The target is a DUF2262 domain-containing protein.

Target sequence: MRFDENLRQFVYEYEGIVFAWDEEPEKDFSDTVKKLAANYYERLDDIVRHIAPDLKEMYGVTDPGEIKRKLGKPVIDLTMGEINYLEHTFDYEHIFTLEYLDDEFKQLSHFSVDG

Starting binder sequence: SISLLRLVKLQLVRAIKKRVQKAAAEGADLNYTGEIRRQVAEARGRITRELVDLNIDDPGEQDAKFRELHGIAEGVAARALERHLRRARAAQ

A model of the two together, with the target as the first chain:
């Protein structure tokens, strides 16, 4: 666990996912992280399906495999309840933000392309 | 790695969203104009430092980047308020 000066958050990386908090998390955060990581990968296809309409509109990309490959390393912000894609390769300008409403990522909300 | 431009945009977006959420939780009228100006000024300071490190010396390119940040901030504030209003209606 470290404070990341670029994100201005406490961060922990696990299985290719960066987990981020505004405040230092509780000492048992590793159990939360392991569960979220497993849920993220289990639901990734559904996440891709959820965001695909916006990516089609913005970039003309519709293939789920291409979207999955281009998203890059996610940052799961547990304070905001968002998944941020800051290393995607769709372009060099925009950030992607996906709001989620539950820890199983079964209820996804607004997806935005900002920049 | 994450580019500085994307990091600055993320911090601008997060700051605006947090301000909207706080105002909504407190039931306060929110003056987004002042918060936008403050956050863009901070972002400008960070970008200006990095532009020096990247040897970008064209004042026109610098001005264009700063106008872009203002546009992002205004769009994010509008969208964050809209999302808050939708969630409030759904919770009723």
């Amino acid at each position: 666990m470290r404070f990341d000066e670029n994100l201005r958050q406490f961060v922990y990386e696990y299985e290719g996912i960066v987990f981020a908090w505004d405040e230092e998390p509780e000492k048992d955060f590793s159990d939360t992280v392991k569960k979220l990581a497993a849920n993220y990968y289990e639901r990734l296809d559904d996440i891709v399906r959820h965001i695909a309409p916006d990516l089609k509109e913005m970039y003309g990309v519709t293939d789920p495999g291409e979207i999955k490959r281009k998203l890059g390393k996610p940052v799961i912000d547990l304070t905001m309840g968002e998944i941020n894609y800051l290393e995607h390769t769709f372009d060099y300008e925009h950030i992607f933000t996906l709001e989620y409403l539950d820890d199983e990522f079964k209820q996804l909300s607004h997806f935005s392309v900002d920049g | 790695s994450i580019s500085l431009l994307r990091l600055v945009k993320l911090q601008l977006v997060r700051a605006i969203k947090k301000r909207v959420q706080k105002a909504a939780a407190e039931g306060a009228d929110l003056n987004y104009t002042g918060e936008i100006r403050r956050q863009v000024a901070e972002a400008r300071g960070r970008i200006t430092r990095e532009l020096v490190d990247l040897n970008i010396d064209d004042p026109g390119e610098q001005d264009a980047k700063f106008r872009e940040l203002h546009g992002i901030a205004e769009g994010v504030a509008a969208r964050a308020l809209e999302r808050h209003l939708r969630r409030a209606r759904a919770a009723q």

Every structure here, and every gain, loss or tie in binding, is computed rather than measured.

Is the binder with Lys9→Ala, Gln11→Asn and Lys22→Arg predicted to be stronger or weaker than the starting design? Weaker. On helix 1, Lys9 loses a salt bridge and a backbone hydrogen bond to target Glu93, and the shorter Asn11 no longer reaches the backbone of target Leu7. Position 22 has no lasting contact either way. The lost polar bonds probably matter, but no mutation can be singled out.

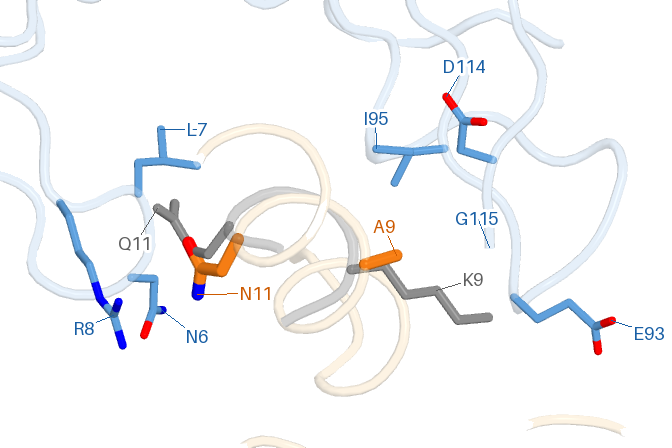
Lys9→Ala and Gln11→Asn near target Asn6, Leu7 and Glu93, with old side chains gray, new ones orange and target residues blue. The close-ups each come from a single predicted structure, whose polar contacts are dashed; some don't hold up in repeat predictions, and the text doesn't count them.

Is it true that Lys17→Gln lowers predicted binding relative to the running best? No, binding is comparable, and the starting design stays. This helix 1 residue still rests on target Met80, while its salt bridge to target Glu82 becomes a hydrogen bond. A neutral polar partner seems adequate here.

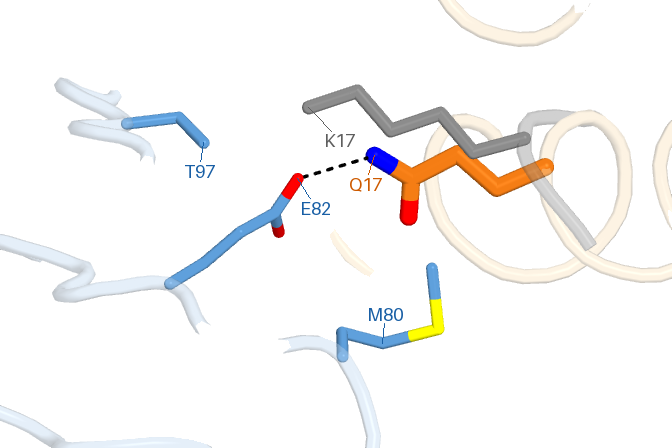
Lys17→Gln beside target Met80, Glu82 and Thr97.

After Val13→Arg, Glu26→Asp and Ala80→Val, does predicted binding go down? No, it goes up, and all three mutations are carried forward. On helix 1, Val13 only grazes the target, whereas Arg13 lies against target Thr97 and forms salt bridges with target Glu82, Glu99 and Asp114. A long, positive side chain suits this acidic patch. Binder positions 26 and 80 make no consistent contact, so Arg13 is the likeliest contributor, though it is not tested alone.

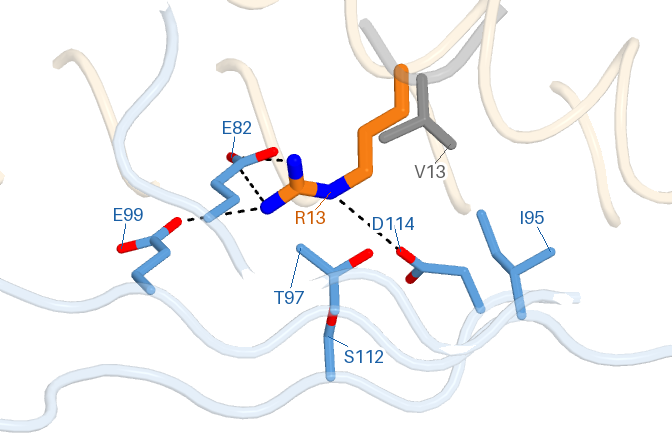
Val13→Arg among target Glu82, Thr97, Glu99 and Asp114.

If Glu68→Tyr is made, is the result expected to be a stronger or weaker binder? Weaker. Glu68, on helix 3, touches target Gly115 and sits near the like charge of target Glu93. Tyrosine replaces that apparent repulsion with a hydrogen bond. However, binder Ile72 loses target Asp114 and binder Arg79 loses target His110, so disruption along the helix may outweigh the local gain.

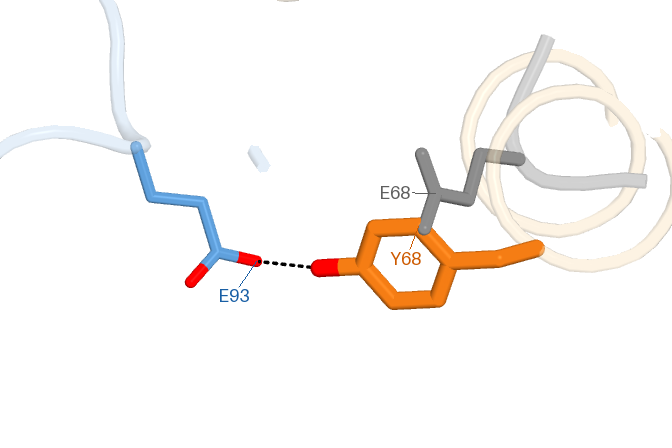
Glu68→Tyr near target Glu93, with the old binder superimposed on the new pose.

With Ile2→Lys, is the binder predicted to bind the target better? No, worse. Ile2, in the opening loop, nestles against target Leu86 and Glu87, while lysine leans on target Tyr92 instead. Giving up a hydrophobic fit beside the leucine plausibly costs more than the new contact returns.

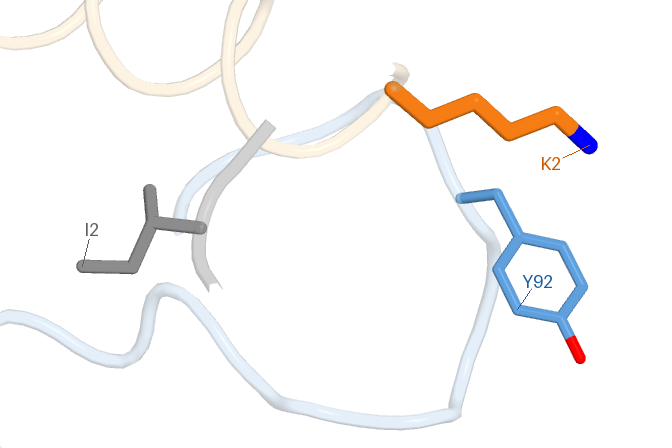
Ile2→Lys beside target Tyr92, with the old binder superimposed on the new pose.

Would the Gln21→Met variant be preferred over the running best? No, neither is predicted to bind better, so Gln21 stays. Both side chains merely brush target Met80 from helix 1, which suggests that this position is too peripheral for added hydrophobicity to help.

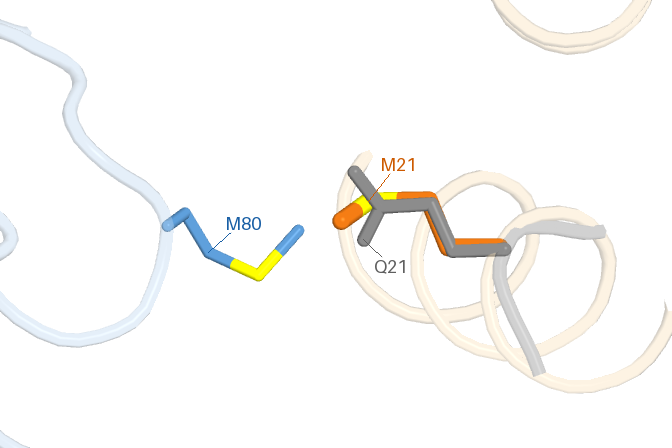
Gln21→Met near target Met80.

Is the variant with Arg13→Gln, Arg46→His and Arg83→Lys stronger or weaker than the running best? Neither: it is predicted to be about on par, and is not kept. Gln13 gives up the arginine's salt bridges but hydrogen-bonds to target Thr97. On helix 2, His46 replaces a like-charge encounter with target Arg8 with packing and a hydrogen bond. On helix 3, the salt bridge from position 83 moves from target Glu99 to Asp114. Gains and losses may cancel, and in this combination Arg13 is dispensable.

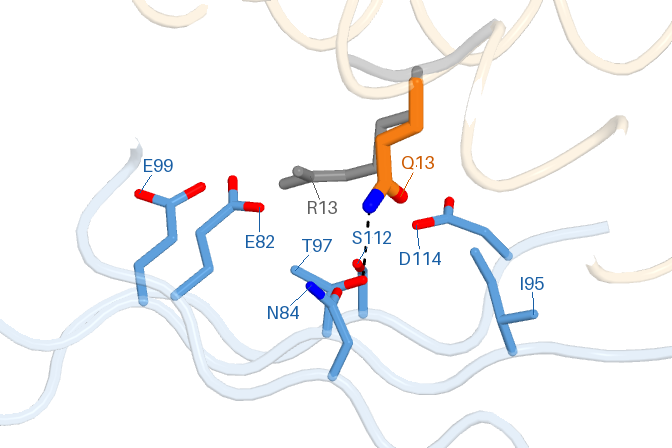
Arg13→Gln among target Glu82, Thr97, Glu99 and Asp114.

Is it true that the Lys17→Ile variant is modelled as binding more poorly than the running best? Yes. Isoleucine preserves the contact with target Met80 but cannot make the lysine's salt bridges to target Glu82 and Glu99. Together with the tolerated glutamine, this suggests that position 17 needs a polar tip as well as a stem for packing.

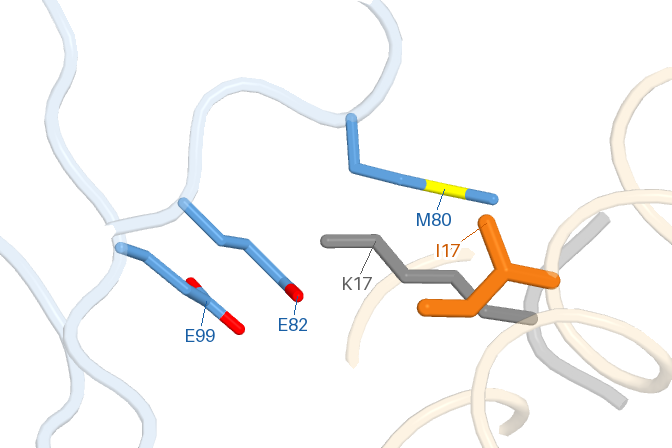
Lys17→Ile beside target Met80, Glu82 and Glu99.

After Gln21→Arg, does computed binding fall? No, it stays level, and the running best is unchanged. Like glutamine and methionine, arginine only skims target Met80. Extra positive charge apparently does little without an acidic partner.

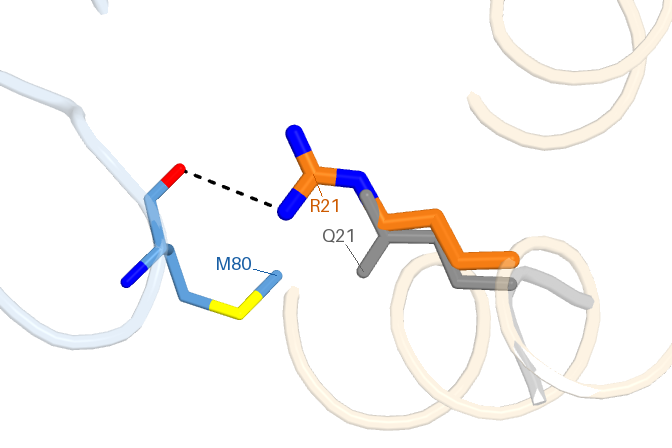
Gln21→Arg near target Met80.

If Arg6→Tyr is made, is the predicted result a stronger or weaker binder? Far weaker. From helix 1, Arg6 hydrogen-bonds to the backbone of target Leu86, His88, Asp91 and His94, and pairs with the charge of Asp91. Tyrosine finds the backbone of target Tyr92 and Glu93 instead, and binder Ile2, Leu10 and Ile72 each lose some packing. A lone hydroxyl probably cannot replace a charged group that donates hydrogen bonds in several directions within this loop.

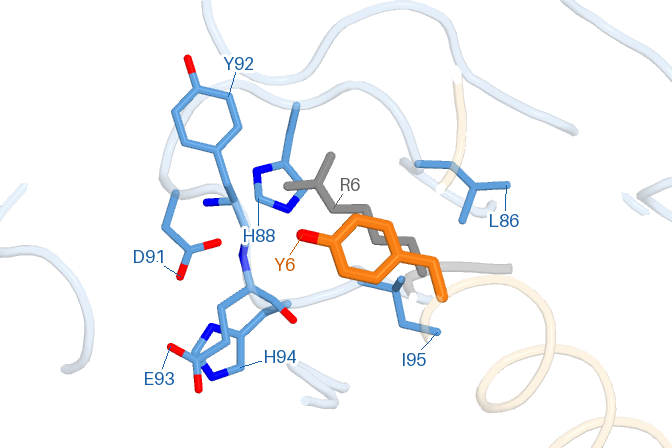
Arg6→Tyr among target Leu86, His88, Asp91, Tyr92, Glu93 and His94.

With Val76→Phe, is the binder expected to bind better? Yes, far better, and this becomes the running best. Val76, on helix 3, has no stable contact with the target, but the larger ring reaches target Asp114 and Gly115. It probably fills empty space at the end of the target chain. Elsewhere, binder Arg46 gains hydrogen bonds to the backbone of target Glu5 and Asn6, and binder Glu68 no longer crowds the like charge of target Glu93.

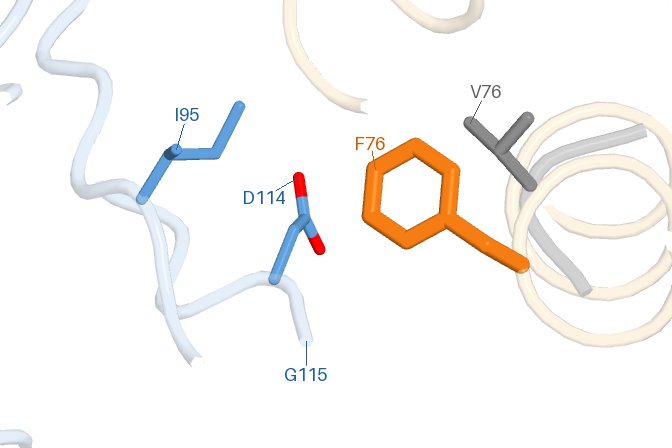
Val76→Phe near target Ile95, Asp114 and Gly115, with the old binder superimposed on the new pose.

Would the Arg14→Pro variant be preferred for engaging the target? No, the running best is predicted to bind far better. Arg14 forms salt bridges with target Asp22 and Asp77 and lies against target Met80. The proline variant cannot be placed reliably on the target, so its contacts are unknown. Proline removes the charge and lacks a backbone hydrogen-bond donor, so it may also distort helix 1.

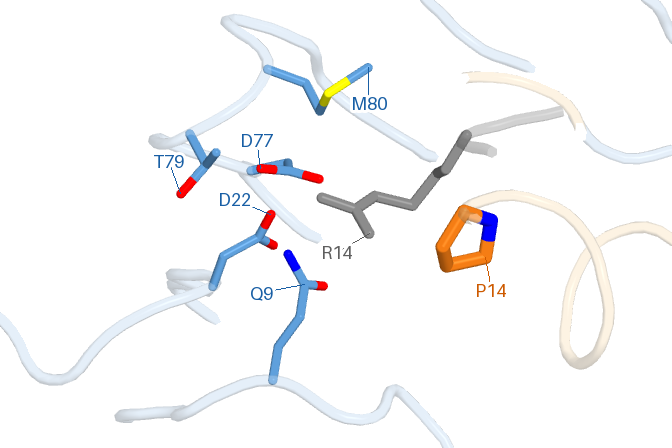
Arg14→Pro near target Asp22, Asp77 and Met80, with the variant superimposed on the earlier design's pose.

Is the Arg14→Tyr variant stronger or weaker than the running best? Far weaker, by prediction. Tyrosine leans on target Arg8 and abandons the salt bridges to target Asp22 and Asp77. Since tyrosine fits a helix much more readily than proline, the lost charge pairing is the simplest explanation common to both mutations.

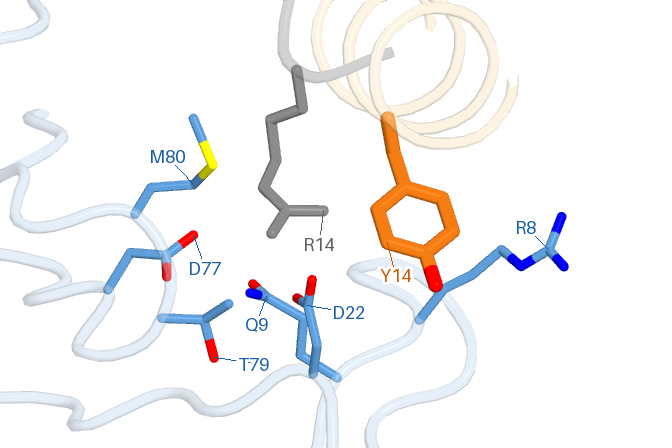
Arg14→Tyr among target Arg8, Asp22, Asp77 and Met80.

Is it true that Ala73→Met weakens predicted binding? No, it strengthens it, and the mutation is carried forward. Neither side chain at this helix 3 position holds a contact with the target, so direct contacts do not explain the gain. Methionine may adjust how the helices sit: binder Ser1, Leu10 and Gln11 gain contacts with target Glu87, Asn84 and Asn6, respectively, although binder Arg46 loses its hydrogen bonds to the target backbone.

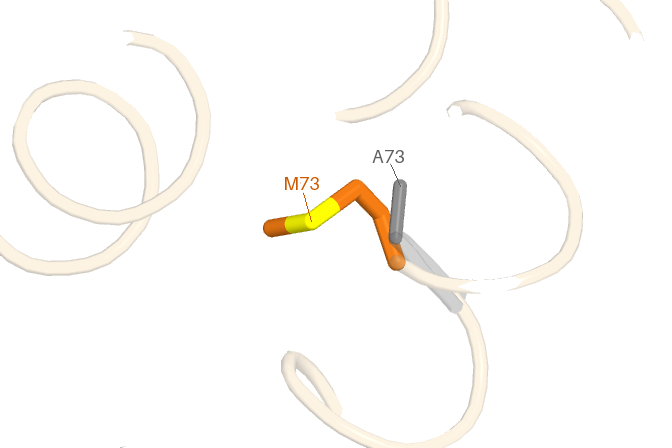
Ala73→Met, with no target residue near enough to be drawn.

After Lys9→Leu, does predicted binding go down? Yes, by a large margin. Leucine keeps the packing against target Ile95 and Gly115 but cannot hydrogen-bond to the backbone of target Glu93. Binder Gln11 also loses its bonds to the backbone of target Asn6 and Leu7. The lysine's amino group therefore seems important, in keeping with the earlier trial containing Ala9.

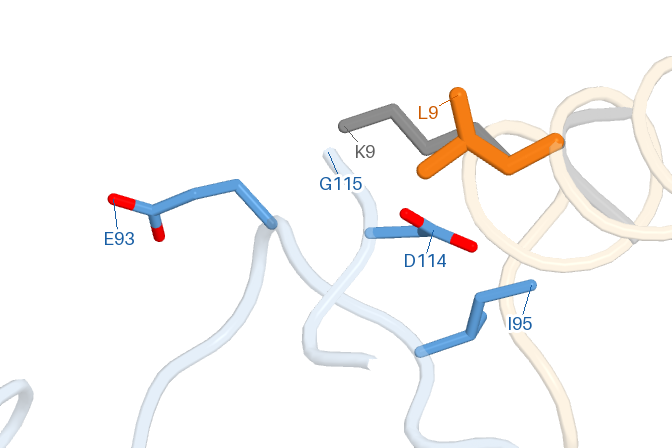
Lys9→Leu among target Glu93, Ile95, Asp114 and Gly115.

If Gln11→Val, Asn31→Asp and Glu42→Arg are made, is the modelled binder stronger or weaker? Weaker. Valine has no amide to bond with the backbone of target Asn6 and Leu7, and binder Glu50 loses its salt bridge to target Arg8. Binder positions 31, in a loop, and 42, on helix 2, have no persistent contact before or after. Losing Gln11 is a plausible cause, though the trial does not isolate it.

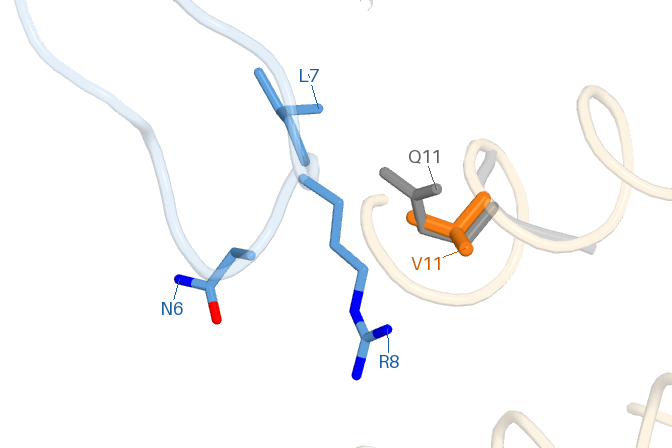
Gln11→Val beside target Asn6, Leu7 and Arg8.

With Ser1→Asn, is the binder predicted to bind better? No, about the same, so Ser1 stays. The binder's first residue hydrogen-bonds to target Glu87 through its own backbone in both designs, which probably explains why the side chain matters little.

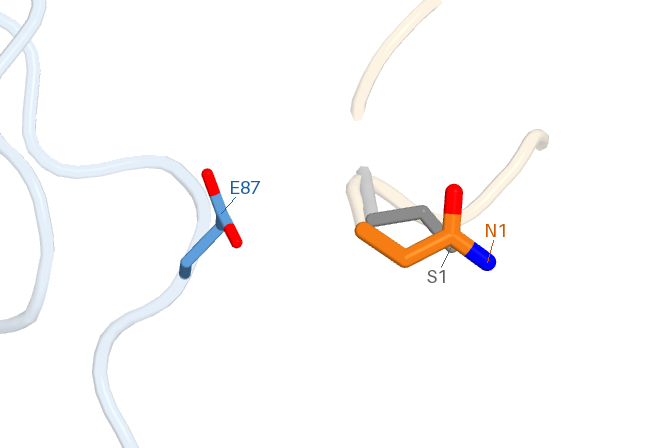
Ser1→Asn next to target Glu87.

Would the Arg87→Ile variant be preferred over the running best? No, the running best has the stronger predicted binding. Arg87, on helix 3, lies against target His110, which the shorter isoleucine scarcely reaches. Binder Gln11 also loses its bonds to the target backbone, while binder Arg46 gains some. Both lost reach and a wider rearrangement may contribute.

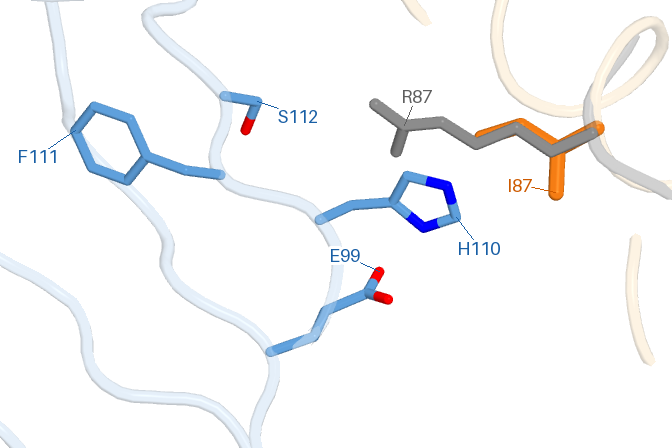
Arg87→Ile near target Glu99, His110, Phe111 and Ser112.

The best design overall carries Val13→Arg, Glu26→Asp, Ala73→Met, Val76→Phe and Ala80→Val. It is predicted to bind far better than the starting design, and its interface is modelled with confidence.

Final binder sequence: SISLLRLVKLQLRRAIKKRVQKAAADGADLNYTGEIRRQVAEARGRITRELVDLNIDDPGEQDAKFRELHGIMEGFAARVLERHLRRARAAQ

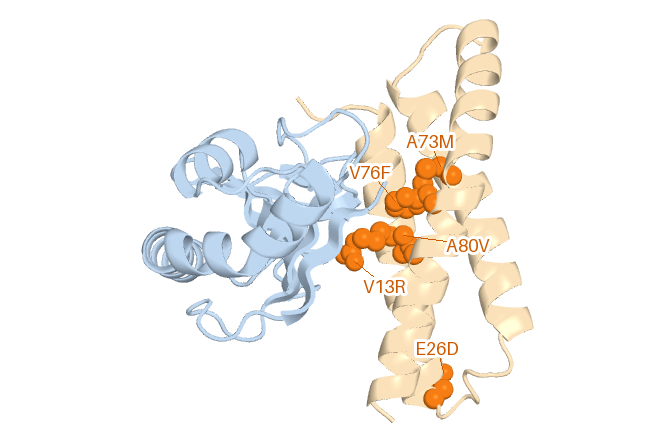
The final complex, with the target pale blue, the binder pale orange and the side chains that differ from the start as orange spheres.

Against this target, the predictions favor a binder whose helix 1 offers long, positive or polar side chains to acidic residues and exposed backbone. The clearest cases are Arg6 in the loop around target Asp91, Lys9 at the backbone of target Glu93, and Arg14 at target Asp22 and Asp77. Binder position 17 does well with a polar tip toward target Glu82. Binder Arg13 on the acidic patch and Gln11 at the backbone of target Asn6 and Leu7 also appear useful, although their evidence comes from combined mutations.

Around that polar core, the predictions favor packing: Ile2 against target Leu86, a large ring at binder position 76 against target Asp114 and Gly115, and the long Arg87 against target His110. Binder Met73 is favored too, apparently indirectly, while positions 1 and 21 tolerate the changes tried without benefit. The predictions argue against replacing helix 1's bonding side chains with hydrophobic or aromatic ones, putting proline in that helix, or assuming that relieving one repulsion, as Glu68→Tyr does, improves the whole interface.